Mutating a minibinder against an interleukin-17F-like protein

A phenylalanine projecting from a helix is the landmark of this site on the interleukin-17F-like protein from Hemiscylliidae. The starting design, a 91-residue minibinder, surrounded that ring with side chains from its first two helices and paired its own strand with a strand of the target.

Target sequence: MLLLVDQLCCTKGERHRYHRSQRGNHQLPPFPISESEAQAHFSRLDSELSKSTGCVEEKGTPQDYSSLSLSPWKYRVCTDPNRYPPEIREAQCLRKDCLIPGMKSSPNIRIHLDSIPLSYTMDVWYRRRSGGRIQLIRTTQEVPIGCTCVRQRRLRH

Starting binder: MSDDVILEFDDEETARIFLIFLKALEEFKEDPKNEFLLGIAYYIAKKLYKIMKDSKSDPDNKRKMIDKLKEIMKEILEKNGILDEIIDVFQ

Computed backbone of the complex, before any changes:
């Protein structure tokens, strides 16, 4: 929560406050939103948290990098109704090694290129029952976004 | 930065609505000039405030939850030049 606020409001710059000395004709901030629109949007967000835990493979397109890469991957959407965000799109490498273009009649048959995930660290929030209460916990999760080719690391010789 | 427990709720529904609030905030964060998304966050914050204010839970925890909600909205409203309006609405 504070992290989300920090990410939103810690851009810096503090603002000079508007004094609210006037009143009489002001009920709410000038947000162009009706109650019915707000309720509809709330219901949509609520329905997104009702999904079952699990991962579902996402269908890729023939032209995206996930299929054209020498370290190809597929996407899956993993859902956890006790986590925010409830859905995380994850990459899964299709191979342990990379496709090697131009490897013909070459002594490069011993070249090992590993296909490994590229990940970022994402803040996530969990709802957890503990001691008769519901805790909101902040933690981090590694989220793979694709795969890349690397030389086999730490070769001896 | 260490601790993992941010808030505790006495009921599942309030905790769920707070997660919906966090999701609305993230949508706004990704499109911070979108007044509709700010309005959604404000709507859900008011909904949470009413539930928390009317709650019969432990007074200290109730105050902590309300204070956290006000802090979040105050910072968002200050960034958008709407200082103090959220406090008046929540009072």

All structures and outcomes here come from predictions of the interface, and none was checked by experiment. Each variant was made from, and compared with, the parent sequence, meaning the best design up to that point. Mutations always refer to the binder.

1. L38->M changed a helix 2 leucine that rested against target F31. The mutation was predicted to be neutral, and the parent sequence was kept. Methionine still touched F31, and in a shifted pose binder D3 reached target I137 and T139, while binder Y43 lost its packing against target E35. Either flexible hydrophobic side chain seemed adequate beside this ring.

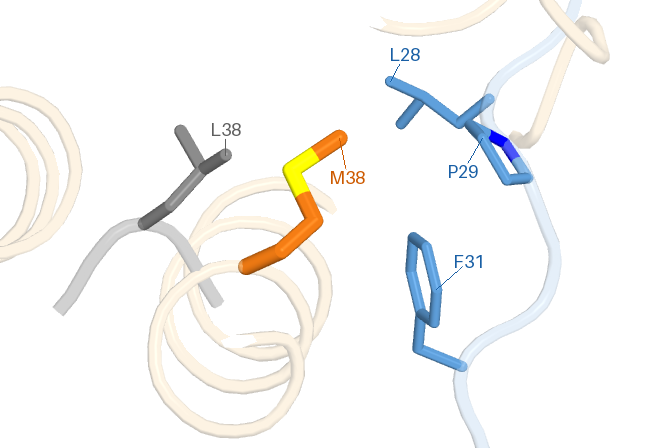
L38->M near target L28, P29 and F31, with the old side chain gray, the new one orange and target residues blue. Here and below, any dashes link polar atoms that lie close in one sampled model; some don't hold up in repeat predictions, and the text doesn't count them.

2. I86->F put an aromatic ring in helix 4, where the isoleucine had no consistent contact with the target. The variant ranked about level with the parent sequence and was set aside. The binder shifted, bringing F86 against target L8 and binder Y42 against target L4, but these contacts near the target's N terminus apparently added little.

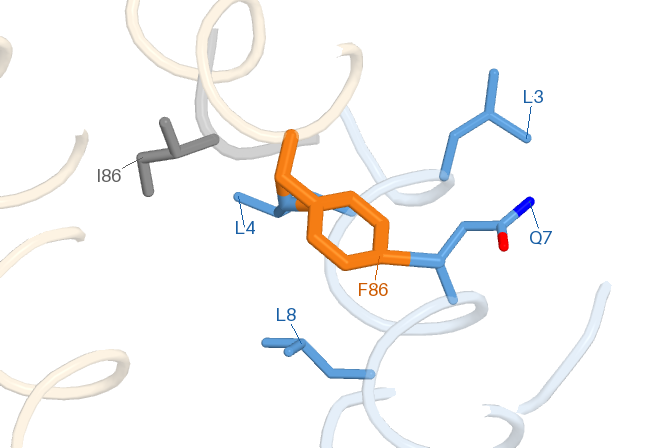
I86->F with target L3, L4, Q7 and L8, the old binder overlaid on the new pose.

3. K79->E reversed the charge of a helix 3 residue with no regular partner on the target. Predicted binding was essentially unchanged. Glutamate found no partner either, which probably explains the indifference, although the pose moved and binder D3 gained a hydrogen bond to target T139.

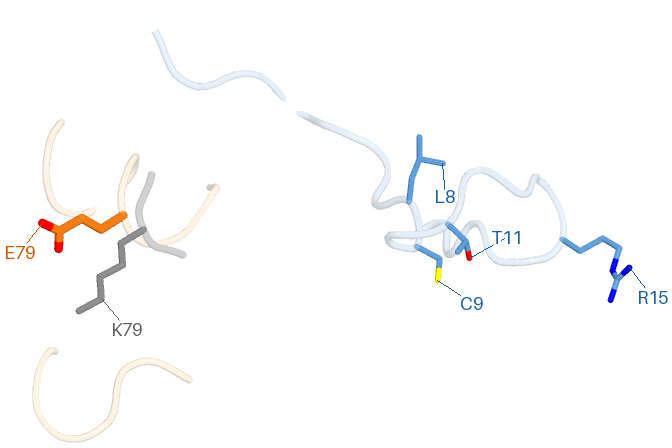
K79->E with target L8, C9, T11 and R15.

4. E8->Q/K29->S/K68->W altered the strand, helix 1 and helix 3 together. Binder E8 had formed a salt bridge with target R133 and a hydrogen bond with target Q135, whereas neither lysine engaged the target reliably. In silico, the combination performed much like the parent sequence. In the shifted pose, Q8 only grazed target R133, I134 and Q135, and S29 and W68 made no lasting contact. The salt bridge may be dispensable, but its removal was not tested alone.

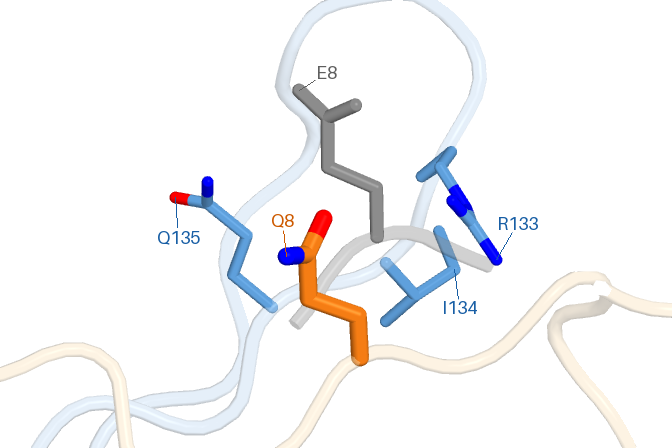
E8->Q beside target R133, I134 and Q135.

5. V5->N replaced a valine in the loop just before the binder's strand, where it leaned on target Q135. This variant ranked better and became the parent sequence. N5 lay against target R138 and made a main-chain hydrogen bond with it, as binder D4 had in the starting design. With the change in pose, binder I6 met target I137, and binder K23 and E26 gained hydrogen bonds to target Y84, the former involving backbone. Binder L19 lost target R127, and binder I40 lost target I33. Since valine can also make backbone bonds, the benefit probably came from a realignment of the strand's leading end more than from the amide itself.

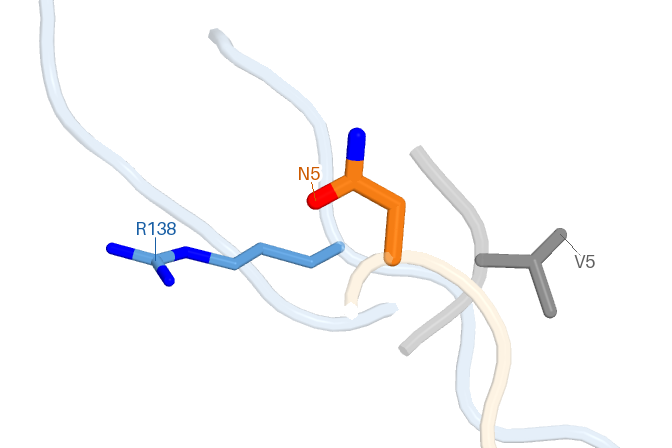
V5->N with target R138, the old binder overlaid on the new pose.

6. D11->T removed a charge from the loop between the strand and helix 1, at a residue that only brushed target I134. Predicted affinity stayed about the same. Threonine was just as marginal against I134, suggesting that neither side chain contributed much at this edge of the site.

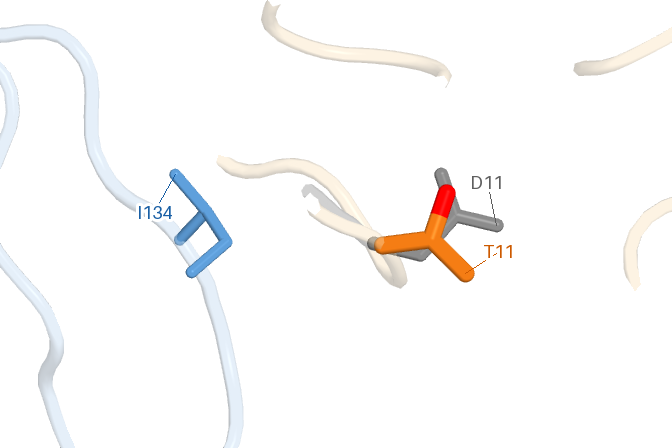
D11->T next to target I134.

7. D58->Q exchanged a loop aspartate in glancing contact with target R133 for a longer, uncharged residue. The ranking hardly moved. Glutamine had no persistent target contact, and elsewhere binder L77 came away from target F31. The aspartate had probably been too loosely associated with the arginine for its charge to matter.

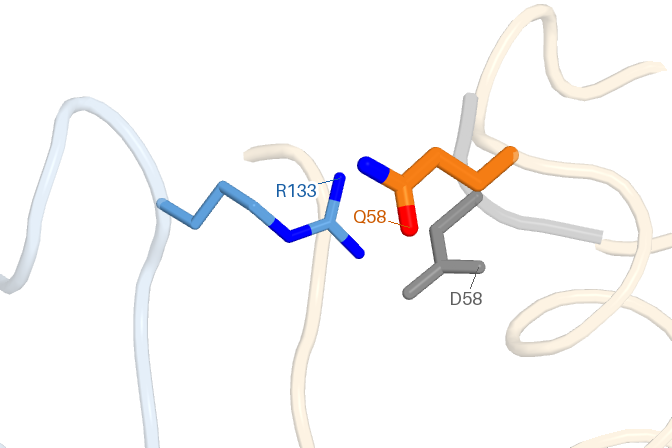
D58->Q with target R133.

8. E35->A trimmed a glutamate in the binder's helix 2 that lay against target P32. The variant neither outperformed nor underperformed the parent sequence in silico. Alanine still reached the proline, so that contact apparently needed neither the carboxylate nor a long side chain.

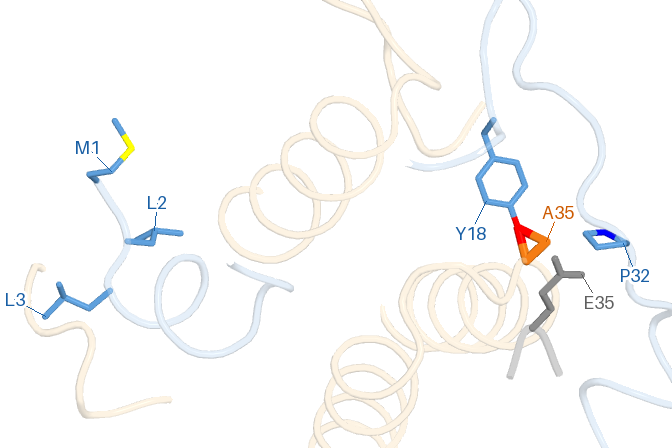
E35->A with target M1, L2, L3, Y18 and P32.

9. E35->L gave the same binder glutamate, beside target P32, a bulky hydrophobic replacement. This too was predicted to be neutral. Leucine kept the proline contact, while binder L77 lost target F31. With glutamate, alanine and leucine ranking alike, the position looked permissive, and the glutamate stayed.

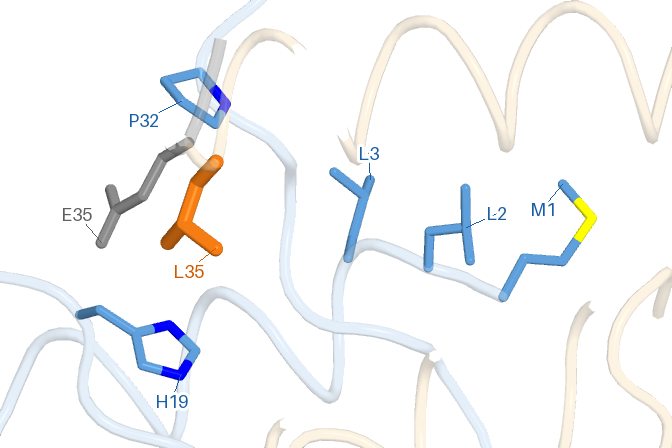
E35->L with target M1, L2, L3, H19 and P32.

10. L19->F enlarged a helix 1 leucine that touched target Y84 and L136. Predicted binding was stronger, and the mutation joined N5 in the parent sequence. Phenylalanine kept both partners and also reached target N82, R83 and W125. As the pose adjusted, binder A15, F18 and K23 gained contacts with target L136, W125 and L49, respectively, while binder R16, E35 and F36 lost theirs with target L49, P32 and E37. The broad ring probably filled the partly aromatic space between the target's loop and strands better than leucine had.

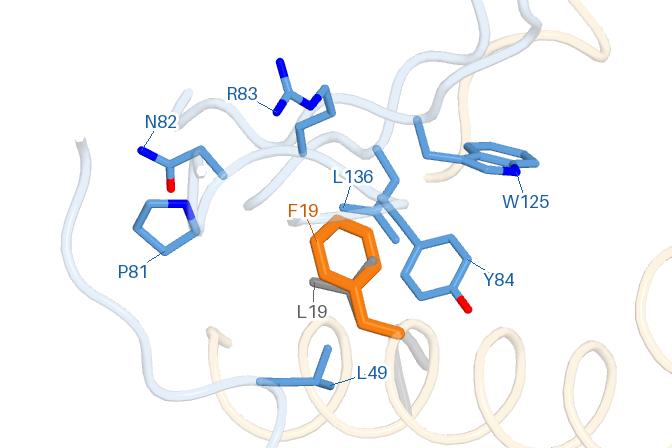
L19->F among target L49, P81, N82, R83, Y84, W125 and L136.

11. I40->V shortened a helix 2 residue seated against target A38 and H41. There was no appreciable change in predicted affinity. Valine retained H41 but lost A38, and the pose shifted so that binder Y43 lay against target Q39 while binder L38 left target F31. These small gains and losses may have balanced.

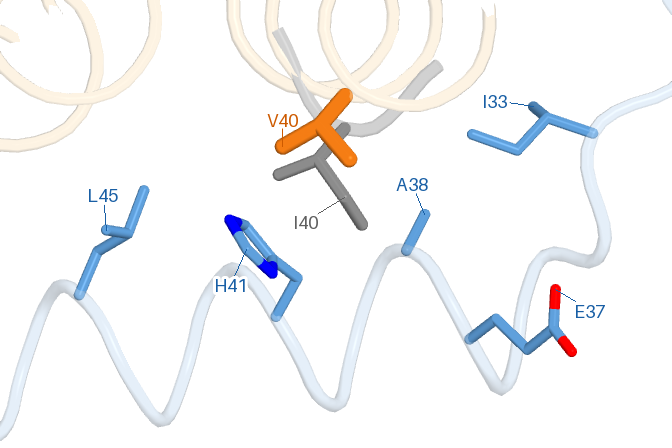
I40->V with target I33, E37, A38, H41 and L45.

12. I40->N placed a polar amide at the same position, where isoleucine met target A38 and H41. The variant ranked alongside the parent sequence, which kept its isoleucine. Asparagine touched target I33 and H41 in an altered pose, and binder F36 traded target H41 for P32. Tolerance of an amide suggests that this spot was not a tightly sealed hydrophobic pocket.

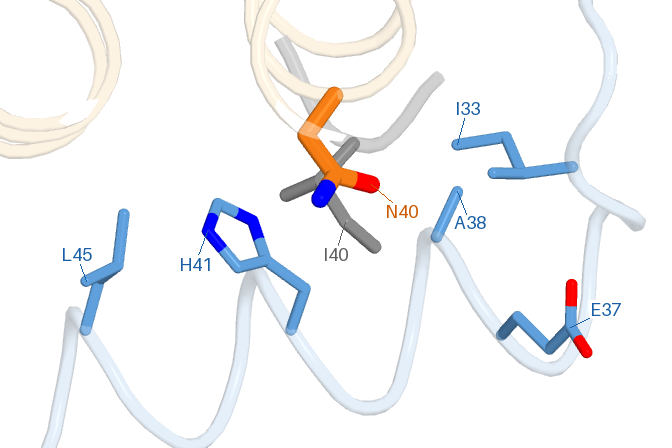
I40->N with target I33, E37, A38, H41 and L45.

13. I51->S/I86->F/D88->L changed one residue in helix 2 and two in helix 4, none of which had a stable target contact. The triple variant outperformed the parent sequence in silico, and all three mutations were carried forward. S51 and F86 had no regular partners, and L88 only skimmed target Q27, so direct contacts do not explain the result. The pose did move, with binder F36, I40 and Y42 gaining target E37, I33 and P30, respectively. Helix 2 may have settled better, but no single mutation can take the credit, and I86->F alone had been neutral in an earlier background.

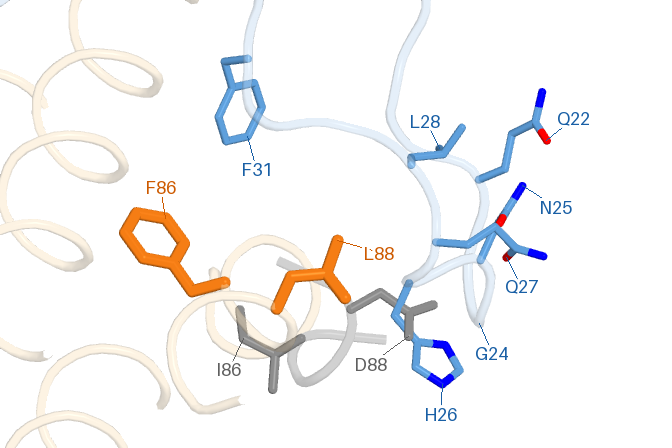
D88->L and I86->F with target Q22, G24, N25, H26, Q27, L28 and F31.

14. F9->L altered a strand residue that shared a main-chain hydrogen bond with target I134 and pressed against target L136. The predicted effect was neutral. Leucine preserved both interactions, which probably accounts for the tolerance. Nearby packing was reshuffled: binder L7 moved from target W125 to L136 and binder M65 reached target R133, while binder A15 and F19 lost target I134 and L136, respectively.

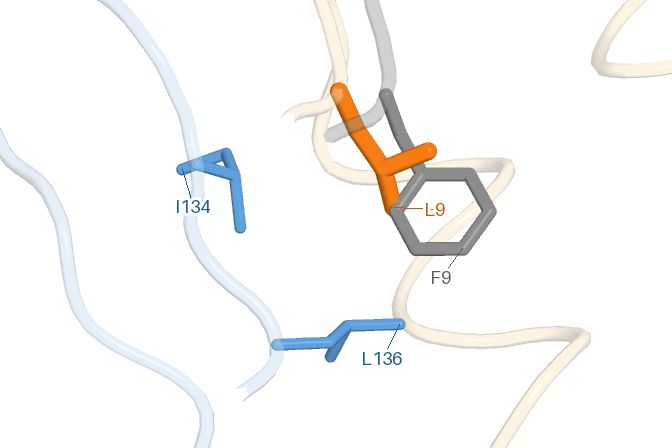
F9->L beside target I134 and L136.

15. I20->T introduced a smaller, more polar residue in helix 1, where isoleucine spanned target F42, L45, D46 and L49. Predicted binding remained comparable to that of the parent sequence. Threonine held on to F42 and L45 only, and binder Y43 lost its hydrogen bond to target E35. Its branched shape may have preserved the most useful part of the packing.

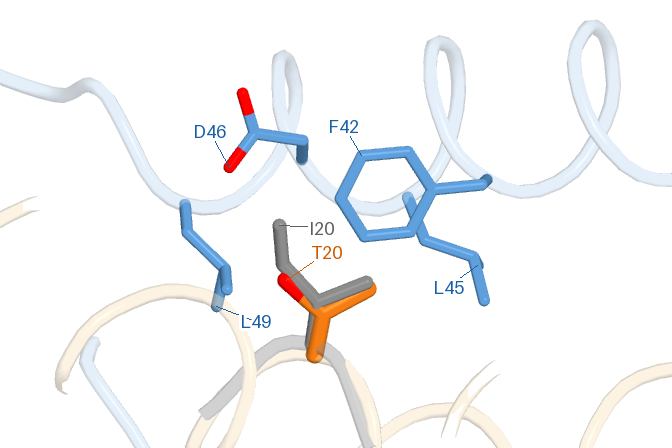
I20->T facing target F42, L45, D46 and L49.

16. I40->V was made in the updated parent sequence, where the isoleucine contacted target I33 as well as A38 and H41. Once again the ranking was about the same. Valine kept only H41, and binder Y43 settled against target Q39 while giving up its hydrogen bond to target E35. In both backgrounds, the extra reach of isoleucine seemed to count for little.

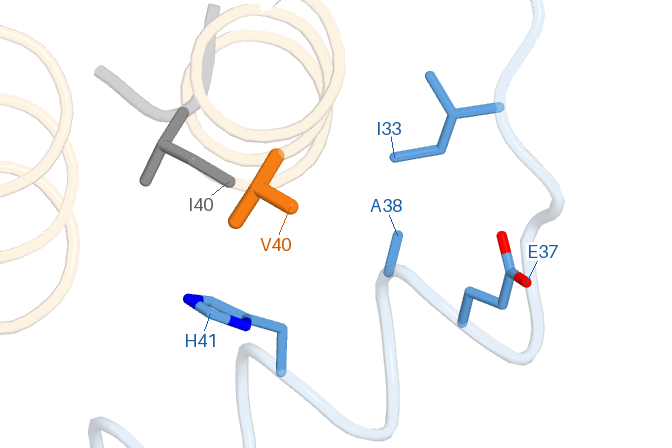
I40->V with target I33, E37, A38 and H41.

17. E27->D shortened a helix 1 glutamate that hydrogen-bonded to target H41 and formed a salt bridge with target R44, while lying near the like charge of target E48. Predicted affinity was neither clearly higher nor lower. Aspartate lost those interactions and made only faint contact with target L45. Relief of the repulsion may have offset the lost attraction, or these polar contacts may have been worth little.

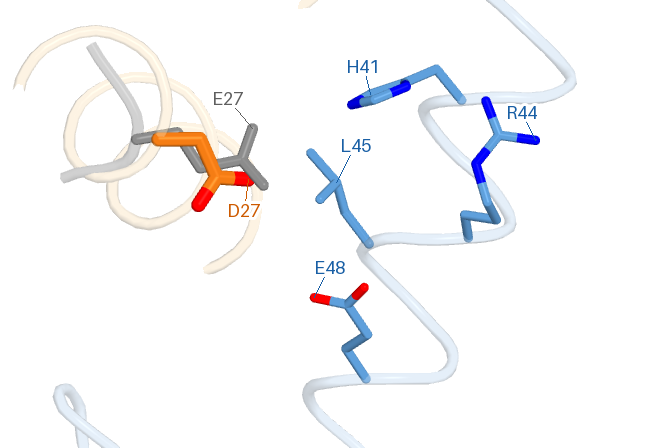
E27->D near target H41, R44, L45 and E48.

18. R16->W replaced a helix 1 arginine that formed a salt bridge with target D46 and hydrogen bonds to that residue's backbone and to target S50. The mutation was predicted to be deleterious, so arginine was retained. Tryptophan made a hydrogen bond to D46 and lay against target L49, S50 and R127, but the salt bridge and the bond to S50 were gone. Elsewhere, binder I72 left target W125, binder E75 lost its salt bridge with target R138, and binder K68 approached that arginine's like charge. The added packing probably could not repay the lost polar network and the disturbance at helix 3.

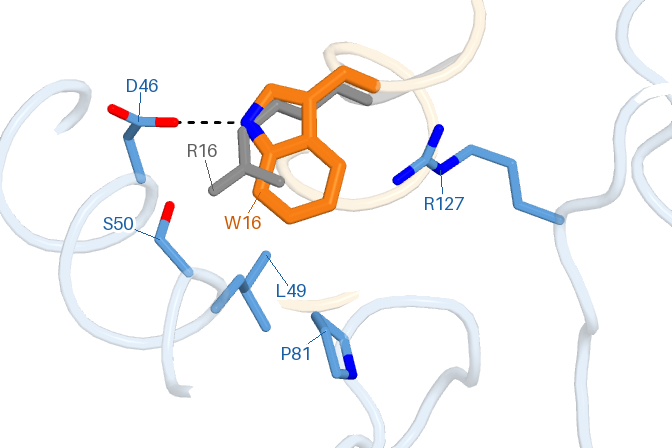
R16->W with target D46, L49, S50, P81 and R127.

The best design overall was variant 13, which carried V5->N/L19->F/I51->S/I86->F/D88->L. It ranked far better than the starting design, and its interface was predicted with confidence.

Final binder: MSDDNILEFDDEETARIFFIFLKALEEFKEDPKNEFLLGIAYYIAKKLYKSMKDSKSDPDNKRKMIDKLKEIMKEILEKNGILDEFILVFQ

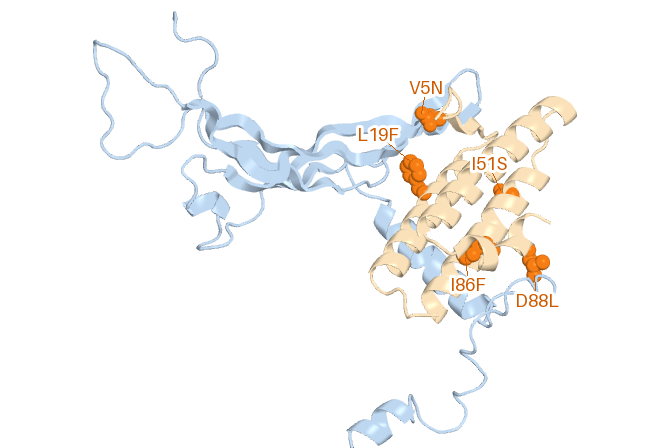
The final complex, with the target pale blue, the binder pale orange and side chains that differ from the start as orange spheres.

The predictions favor a binder that pairs a strand with the target and covers the adjacent hydrophobic surface with helices. Binder positions 5, 7 and 9 supplied backbone hydrogen bonds to target R138, L136 and I134, with asparagine preferred to valine at 5 and either phenylalanine or leucine serving at 9. At binder position 19, they favor phenylalanine over leucine against target Y84, W125 and L136, flanked by the binder's hydrophobic F18 and L22. Target F42 stayed covered by binder I17, I20, I44 and K47, of which only position 20 was varied, and it accepted threonine.

Among the polar contacts, the predictions favor keeping arginine at binder position 16, opposite target D46 and S50, and avoiding tryptophan there. Binder positions 27, 35, 38 and 40 tolerated the replacements tried, and changing peripheral charges at 11, 58 or 79 offered no predicted gain. Binder S51, F86 and L88 are favored as a set, with their individual contributions unresolved.